# Tuning an antibody Fv against a bacterial SH3 domain-containing protein

How can an antibody cover a patch of aromatic and aliphatic side chains when acids and bases crowd around it? Burying the nonpolar surface can pay off, but nearby charges need either a partner or access to water. This is the problem posed by the target, an SH3 domain-containing protein from a candidate division Zixibacteria bacterium.

Target sequence: MKKAKVAKSYKSAYPDPLILRSGQKLRTEEKESEWPGWTWCVDDDGRAGWVPSSYLQITENTARAITDYNANELTVDIGDELQLLEEESGWYWCENSNGERGWVPAECISDID

Starting Fv: VH: QVQLLESGAVLARPGTSVKISCKASGFTSILPDMHWVKQRPGQGLEWIGGNAPFLDDTMYDPKFQGRVTITADTSTSTVFMELSSLRSEDTAVYYCARGLPLPFAYWGQGTLVTVSS VL: DIQMTQSPSSLSASVGDRVTITCKASQDIDDLVSWYQQKPEKAPKSLIYYADNLQDGVPSRFSGSGSGTDYTLTISSLQPEDFATYYCLQNYGDQYTFGGGTKVEIK

Predicted structure:
């Protein structure tokens, strides 16, 4: 288990995150990103979000999720303490002191134990 | 060496509770995404429930709702199942199985729970 | 909740036979079906995931097929080590459901 502190604030960009079940089929789209290793996905209801490419089985412009997935991001302030649960392509899946979970960019985090 | 290791066999009296565990080791992800499966002697497989760590959710078969509680300790990669108000028909082998990335590709060895008066 | 009706409940077959086992879901489950083999006193072993994908290390005589509500496990040429009980599982809904199982016995 890794602990870290927030060194740069981040505000969640997606108040209605994409939520996936393992095996769910998705449409993929090309979308410019600063973060390689993420695929822009759209579900049947039109909800969209970034998904780690490693969590997808991609065929042309479609994909099947190979894991449950939550695209939620945490809003964090400098000095917040986080537990780092997973790392994917420059982001951490974190838990804050309130027990809330979400993605935080690795560039926002320092003092990793 | 990927492994799911369950806790040891339990002998319990009717009306009591049992808590059994499933520890994951050798997996690259530390998120404990385990499901529990019941098998009575000579019977088929029956899904009890599982946790969905990315969804911050726990799912249960309605037949066990109210009597089963599934919890996880991320720091030890361990998932627990507690079954209360034990009855004789709860005598079974209880398997844990990892739900991700592929459904139930990995299974524990099974925990025998025997409920007798 | 989604029902999974597996048939037959048992069958007898000889080495070399083609064996077919079916699972019917009470609704469309979008290929979210997996198949397992279980030998006595052992944990189940994964064979097939997402209806037709062969799990690594599983012999190619095993195959899965189907769509919508109807899914099939086929063993193209039964071997002595294939005498076991087979189960399907759906994971489309929030509640997973096993089929009732098919015991494959030596004739």
């Amino acid at each position: 288990m890794k602990k870290a502190k927030v060194a740069k604030s981040y505000k969640s960009a997606y108040p209605d995150p994409l939520i996936l079940r393992s095996g769910q089929k998705l449409r993929t789209e090309e979308k410019e990103s600063e973060w390689p290793g993420w695929t822009w996905c759209v579900d049947d209801d039109g909800r969209a979000g970034w998904v780690p490419s490693s969590y997808l089985q991609i065929t042309e412009n479609t994909a099947r999720a190979i894991t449950d997935y939550n695209a939620n991001e945490l809003t964090v302030d400098i000095g917040d303490e986080l537990q780092l649960l997973e790392e994917e392509s420059g982001w951490y899946w974190c838990e804050n002191s309130n027990g809330e979970r979400g993605w935080v960019p690795a560039e926002c985090i320092s003092d990793i134990d | 060496q990927v492994q799911l290791l369950e806790s040891g066999a339990v002998l319990a009296r009717p009306g009591t509770s049992v808590k059994i565990s499933c520890k994951a080791s050798g997996f690259t992800s530390i998120l404990p995404d385990m499901h529990w499966v019941k098998q009575r002697p000579g019977q088929g497989l029956e899904w009890i429930g599982g946790n969905a760590p990315f969804l911050d959710d726990t799912m249960y078969d309605p037949k066990f709702q109210g009597r089963v509680t599934i919890t996880a300790d991320t720091s030890t990669s361990t998932v627990f199942m507690e079954l209360s108000s034990l009855r004789s028909e709860d005598t079974a082998v209880y398997y844990c199985a990892r739900g991700l990335p592929l459904p139930f590709a990995y299974w524990g060895q099974g925990t025998l729970v025997t409920v007798s008066s | 909740d989604i029902q999974m009706t597996q048939s037959p409940s048992s069958l007898s077959a000889s080495v070399g036979d083609r064996v077919t086992i079916t699972c019917k879901a009470s609704q469309d489950i979008d290929d979210l079906v997996s198949w397992y083999q279980q030998k006595p006193e052992k944990a189940p072993k994964s064979l097939i995931y997402y209806a037709d994908n062969l799990q690594d290390g599983v012999p190619s005589r095993f195959s899965g097929s189907g769509s919508g509500t109807d899914y099939t496990l086929t063993i193209s040429s039964l071997q002595p080590e294939d005498f076991a009980t087979y189960y399907c599982l759906q994971n489309y809904g929030d509640q997973y459901t096993f089929g009732g199982g098919t015991k494959v016995e030596i004739k």

All structures and binding changes here come from computation, and none from the bench. Numbering is sequential along each chain. Antibody residues carry a VH or VL label, and unlabelled residues belong to the target. Each mutant is built on, and compared with, the parent sequence, meaning the best design up to that point.

## 1. VH F54N

VH Phe54, in CDR-H2, nestles among Tyr55, Asp68, Tyr69, Trp93 and Trp103, and its backbone hydrogen-bonds to Asn70. Swapped into the parent sequence, F54N severely impairs predicted binding.

No reliable pose emerges. A small, polar amide probably cannot replace the surface that a ring buries in this aromatic pocket.

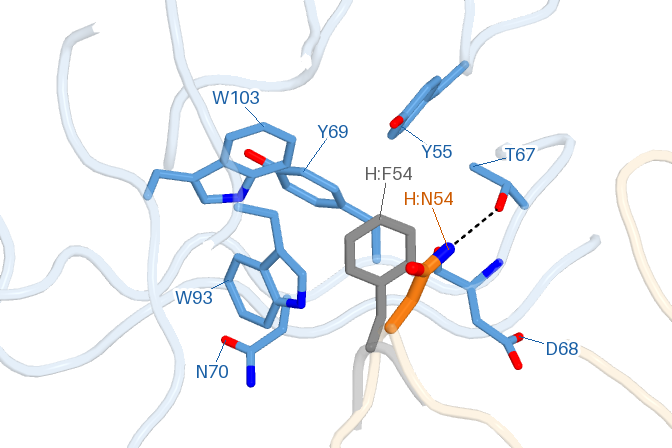
VH F54N beside Tyr55, Tyr69, Trp93 and Trp103, with the old side chain gray, the new one orange and target residues blue. Throughout, dashed lines are the polar contacts of just the one model drawn; the text goes by what most predictions agree on, which may be fewer bonds.

## 2. VH I30D, VH L31F and VL D31R

VH Ile30 and VH Leu31 both rest against Leu85, and the latter also reaches Trp93. VL Asp31 only grazes Lys25 and Arg64. The predicted outcome is a large loss of binding.

The complex cannot be placed with confidence, and any of the mutations could be responsible. They bring an acid toward Leu85 and Glu86, add bulk beside Trp93, and put a positive charge near basic residues.

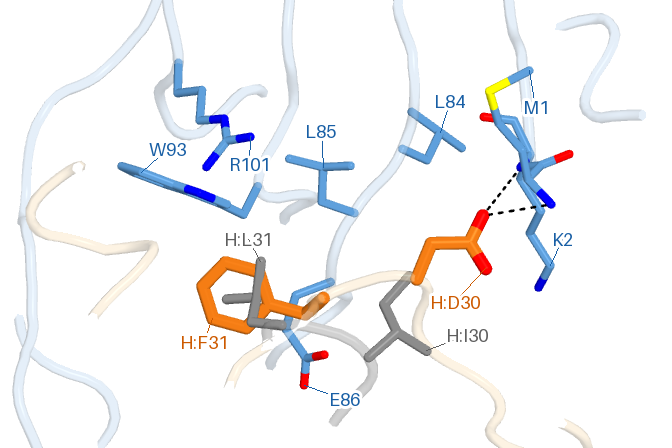
VH I30D and VH L31F near Leu85, Glu86 and Trp93.

## 3. VH L55F and VH L100V

VH Leu55 lies against Asp68, and VH Leu100 against Thr67. The modelled grip of this mutant on the target loosens.

VH Phe55 keeps Asp68 and adds Ile19, while VH Val100 still meets Thr67. The contacts do not explain the decline, but they show that touching more residues need not help.

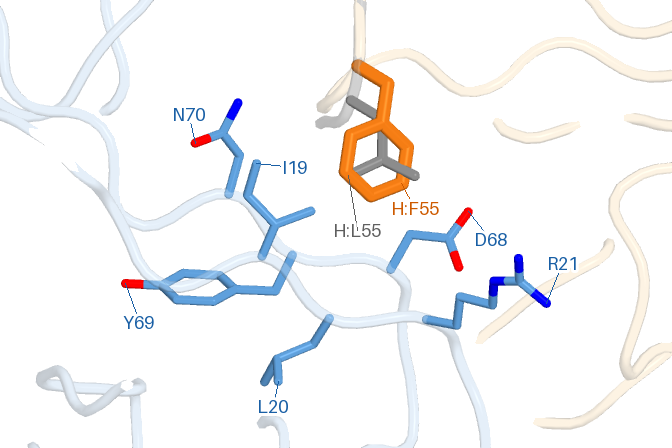
VH L55F near Ile19 and Asp68.

## 4. VH L100I

Here VH Leu100, the CDR-H3 residue against Thr67, changes alone. With L100I in place, the target is predicted to be engaged about as well as by the parent sequence.

VH Ile100 keeps the Thr67 contact, so branching seems to matter little at this size. The mutation is not retained.

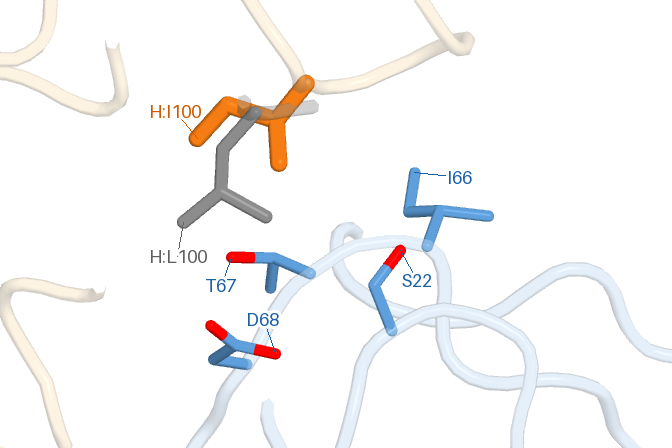
VH L100I next to Thr67.

## 5. VH I30T, VL L32I and VL N53D

VH Ile30 contacts Leu85, VL Leu32 covers Gly23, and VL Asn53 skims Gln57. Taken together, the mutations move predicted binding in no clear direction.

VH Thr30 hydrogen-bonds to the Leu85 backbone, and its own backbone bonds to Glu86. The VL replacements touch what their predecessors did. Trading nonpolar contact for hydrogen bonds may be an even exchange here, and the parent sequence stays.

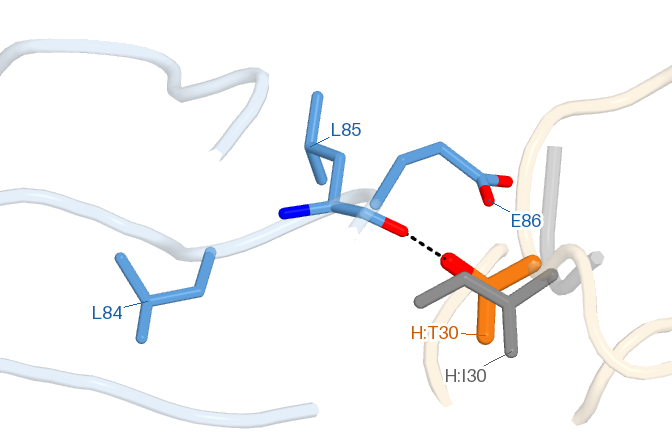
VH I30T beside Leu85 and Glu86.

## 6. VH L31R, VH L55Y and VL L32R

These leucines meet different parts of the site: VH Leu31 touches Leu85 and Trp93, VH Leu55 touches Asp68, and VL Leu32 touches Gly23. Once all are replaced, the predicted interaction is badly undermined.

There is no trustworthy pose to inspect. Arginines may be costly to bury where leucines sat, especially with basic target residues nearby, but the tyrosine could also contribute.

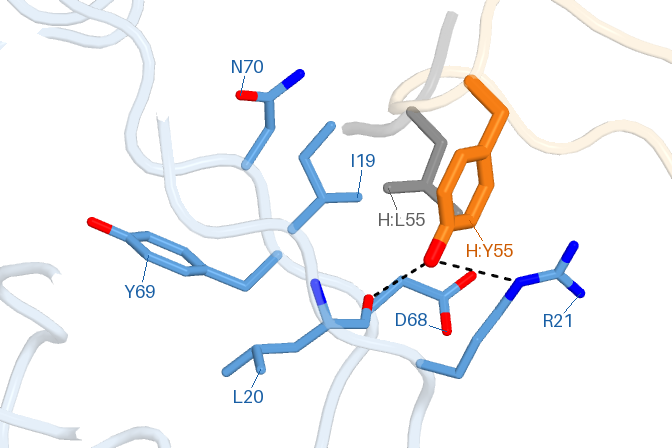
VH L55Y near Ile19, Arg21 and Asp68.

## 7. VL G93N

VL Gly93, in CDR-L3, has no lasting contact with the target. Introduced into the parent sequence, G93N boosts predicted binding and is carried forward.

VL Asn93 lies against Arg21 and forms a backbone-to-backbone hydrogen bond with Ser22, plausibly giving the loop a new anchor. The rest of the interface adjusts too. The VH Phe54 backbone bond moves from Asn70 to Asp68, VH Pro53 reaches Asp68, VH Ile30 reaches Met1, and VL Tyr50 no longer rests on Gly23.

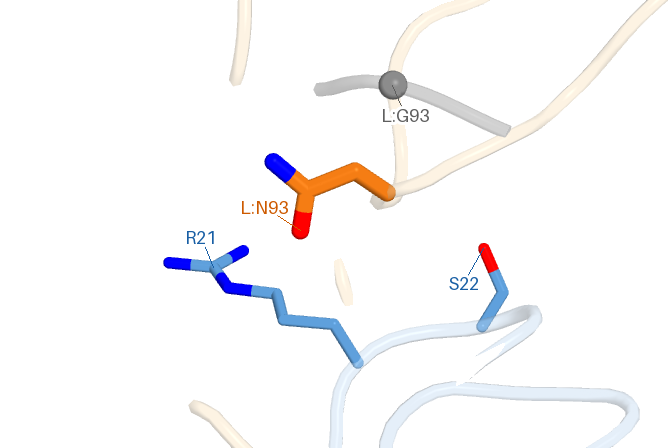
VL G93N beside Arg21 and Ser22, with the old binder laid onto the new pose.

## 8. VH D33N and VH F54W

VH Asp33 makes no steady contact, while VH Phe54 fills the aromatic pocket and bonds through its backbone to Asp68. The computed result is a steep loss of binding.

The pose is too uncertain to read. The larger ring or the lost charge might disturb these neighbouring loops, but their effects cannot be separated.

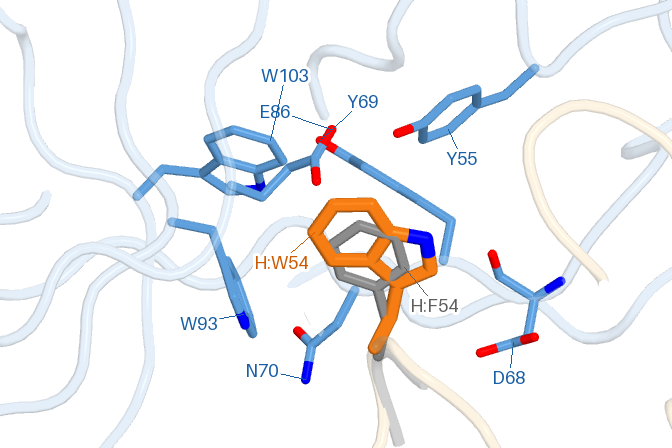
VH F54W among Tyr55, Tyr69, Trp93 and Trp103.

## 9. VH F54W, VH D57E and VH P101G

VH Phe54 occupies its pocket, VH Asp57 has no regular partner, and VH Pro101 brushes Ile66. The mutant's predicted grip neither tightens nor loosens appreciably, so it is set aside.

VH Trp54 keeps the pocket's side-chain contacts and adds Glu86. VH Glu57 forms a salt bridge with Arg21. VH Gly101 makes a backbone hydrogen bond with Ile66, which proline, lacking an amide hydrogen, could not donate. Losses may offset these gains: VH Leu31 leaves Trp93, and VH Pro53 and the VH Leu55 backbone let go of Asp68.

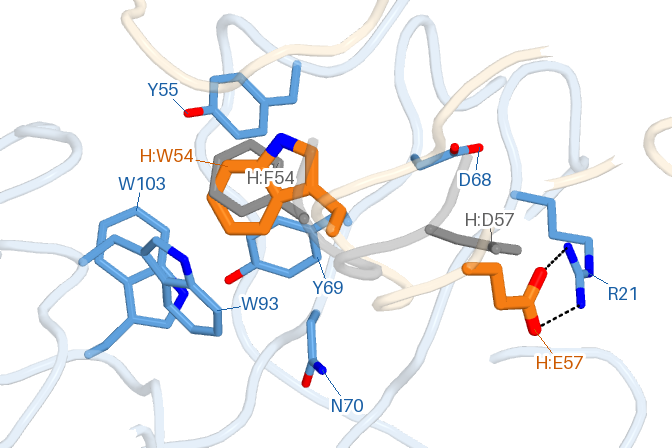
VH F54W and VH D57E with Arg21, Tyr55, Tyr69, Trp93 and Trp103.

## 10. VH F54W and VH P101G

The pocket-filling VH Phe54 and VH Pro101, at the edge of Ile66, change again, now with VH Asp57 left alone. In the prediction, the target is engaged less well than by the parent sequence.

The tryptophan again fits and the glycine again bonds to Ile66. The same Asp68 contacts disappear, as does a salt bridge from VH Asp56 to Arg101. Since mutant 9 differs only by D57E, that mutation appears helpful in this setting, probably because the extra methylene lets the acid reach Arg21.

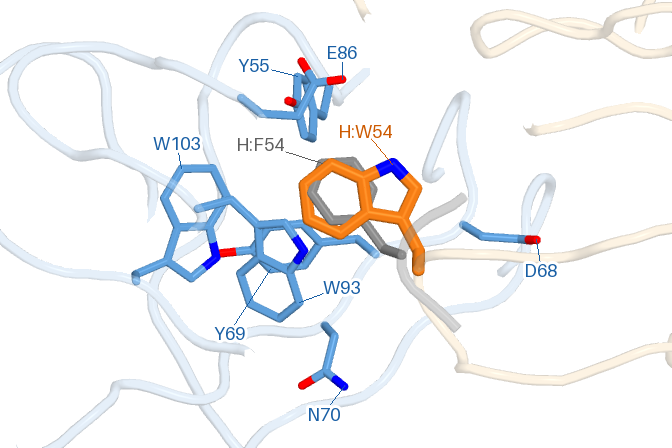
VH F54W with Tyr55, Asp68, Tyr69, Glu86, Trp93 and Trp103.

## 11. VH D57E and VH G99S

Neither VH Asp57 nor VH Gly99 touches the target consistently. The direction of predicted binding is upward, and both mutations join the parent sequence.

VH Glu57 again pairs with Arg21, while VH Ser99 finds no partner. Elsewhere, VH Ser29 bonds to the Leu85 backbone and VL Asp30 meets Arg64, though VH Leu31 loses Trp93 and VL Leu32 loses Arg64. Mutants 9 and 10 make the salt bridge the likelier cause, but an indirect effect of the serine remains possible.

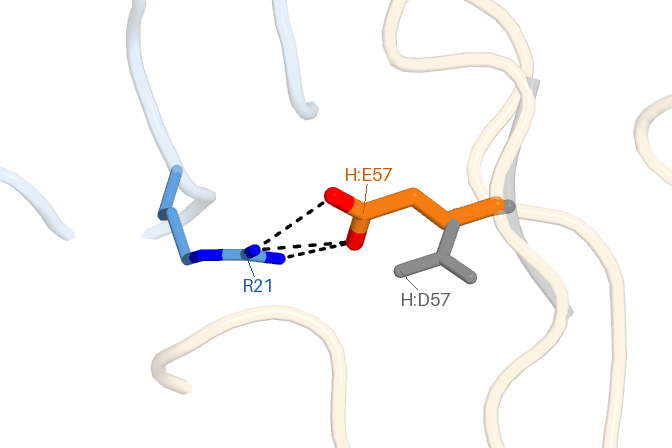
VH D57E facing Arg21.

## 12. VH A52Y, VH F54W and VH P101G

VH Ala52 sits against Asp68, VH Phe54 is in the pocket, and VH Pro101 now has no steady contact. Once these mutations are made, the predicted interaction is strengthened, and all are kept.

VH Trp54 spans the pocket and extends to Asn70. VH Tyr52 only brushes Asp68, as VH Gly101 does Ile66. VH Leu31 regains Trp93 and meets Glu86, backbone bonds to Leu85 are lost, and VH Asp33 ends up close to the like charge of Asp68.

F54W and P101G brought no gain in mutants 9 and 10, so their value seems to depend on their surroundings. The tyrosine might reshape CDR-H2, but it is never tested alone.

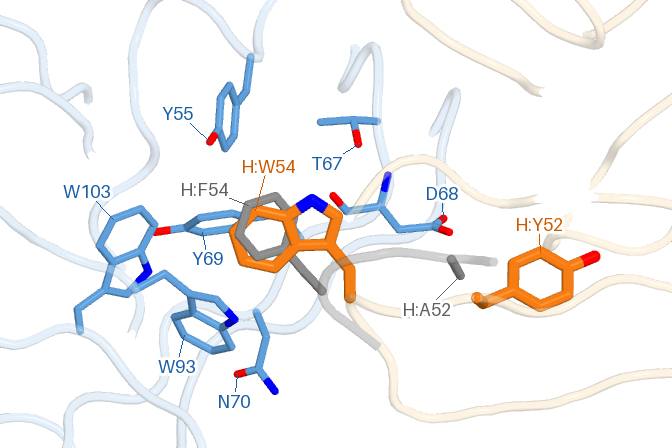
VH F54W and VH A52Y near Asp68, Tyr69, Asn70, Trp93 and Trp103.

## 13. VH L31M, VL L32F and VL N53Q

VH Leu31 contacts Glu86 and Trp93, VL Leu32 covers Gly23, and VL Asn53 lightly touches Gln57. Placed in the parent sequence, these larger side chains sharply impair modelled binding.

VH Met31 meets Leu85 and Trp93, VL Phe32 adds Arg64, and VL Gln53 has no steady contact. VL Asp30 loses its packing against Lys25 and its backbone bond to Arg64, and VL Asn93 loses a hydrogen bond to Arg21. The added bulk may nudge VL out of position, though no single mutation can be blamed.

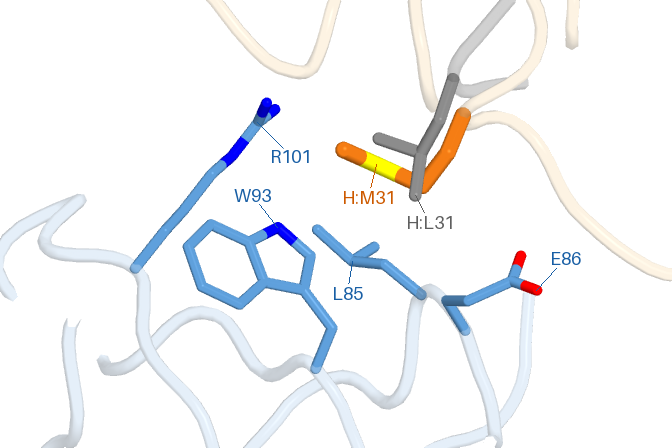
VH L31M near Leu85, Glu86 and Trp93.

## 14. VL D31Q and VL N91T

Both residues are peripheral, with VL Asp31 grazing Arg64 and VL Asn91 grazing Ser22. The expected outcome is a large loss of binding.

VL Gln31 has no lasting contact, VL Thr91 still skims Ser22, and the hydrogen bond from VL Asn93 to Arg21 disappears. Such modest changes do not fully explain the drop. Removing an acid near a basic patch, or disturbing CDR-L3, may contribute.

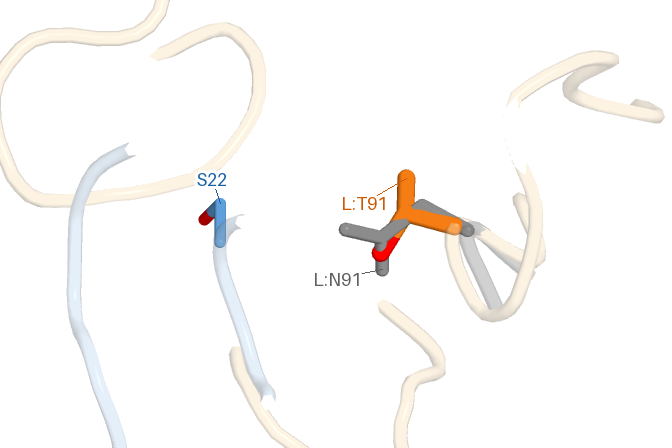
VL N91T beside Ser22.

## 15. VH D33N and VH D56E

VH Asp33 sits near the similarly charged Asp68, and VH Asp56 currently has no steady partner. The mutant's predicted grip tightens, and both mutations are adopted.

VH Asn33 hydrogen-bonds to Asp68, plausibly turning repulsion into attraction with little change in size. VH Glu56 lies against Arg101, while VL Leu32 gains Arg64 and VL Tyr50 gains Ile66. Either mutation could drive the gain. D33N and F54W fared badly together in mutant 8, so context evidently matters.

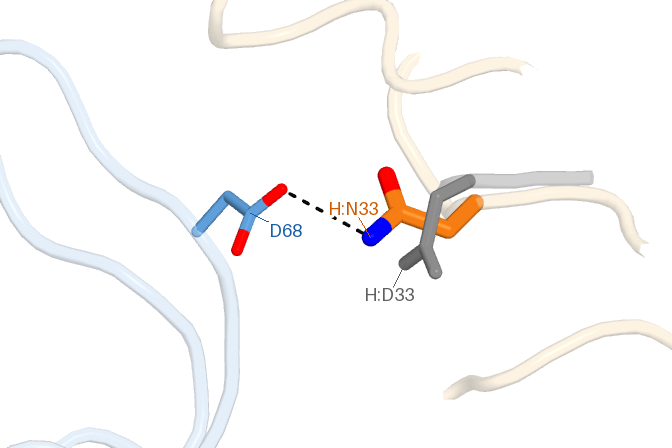
VH D33N next to Asp68.

## The resulting Fv

Mutant 15 is the best design overall, with a confidently modelled interface and far better predicted binding than the start. It carries VH D33N, A52Y, F54W, D56E, D57E, G99S and P101G, plus VL G93N.

Final Fv: VH: QVQLLESGAVLARPGTSVKISCKASGFTSILPNMHWVKQRPGQGLEWIGGNYPWLEETMYDPKFQGRVTITADTSTSTVFMELSSLRSEDTAVYYCARSLGLPFAYWGQGTLVTVSS VL: DIQMTQSPSSLSASVGDRVTITCKASQDIDDLVSWYQQKPEKAPKSLIYYADNLQDGVPSRFSGSGSGTDYTLTISSLQPEDFATYYCLQNYNDQYTFGGGTKVEIK

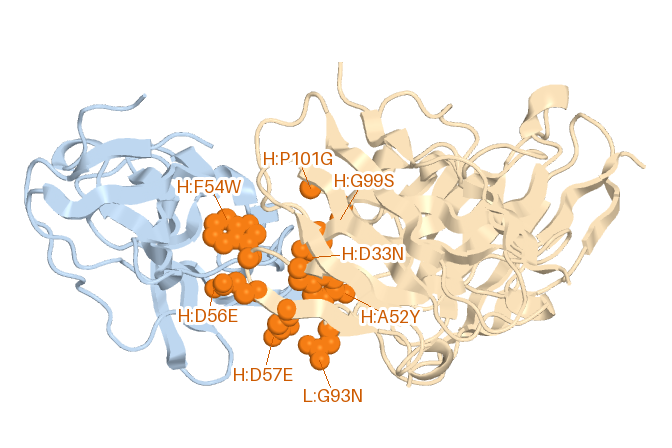
The final complex, with the target pale blue, the binder pale orange and side chains that differ from the start as orange spheres.

## What the target wants

The predictions favor an aromatic side chain at VH 54, in the pocket of Tyr55, Tyr69, Trp93 and Trp103. Phenylalanine serves, and tryptophan does in suitable surroundings. They also favor keeping leucine at VH 31 against Trp93 and at VH 55 against Asp68, with leucine or isoleucine at VL 32 over Gly23.

Around this core, the favored designs offer acids to the target's bases: VH Glu57 and VL Asp94 to Arg21, VH Glu56 beside Arg101, and VL Asp30 to Lys25. Neutral polar groups supply hydrogen bonds, from VH Asn33 to Asp68 and from VH Ser29 to Glu86. Asparagine is preferred over glycine at VL 93.

The predictions argue most clearly against a small polar residue at VH 54. With less certainty, because the mutations come in groups, they discourage added arginines, bulkier replacements for those leucines, removal of the acid at VL 31, and an acid at VH 33 when it lies close to Asp68.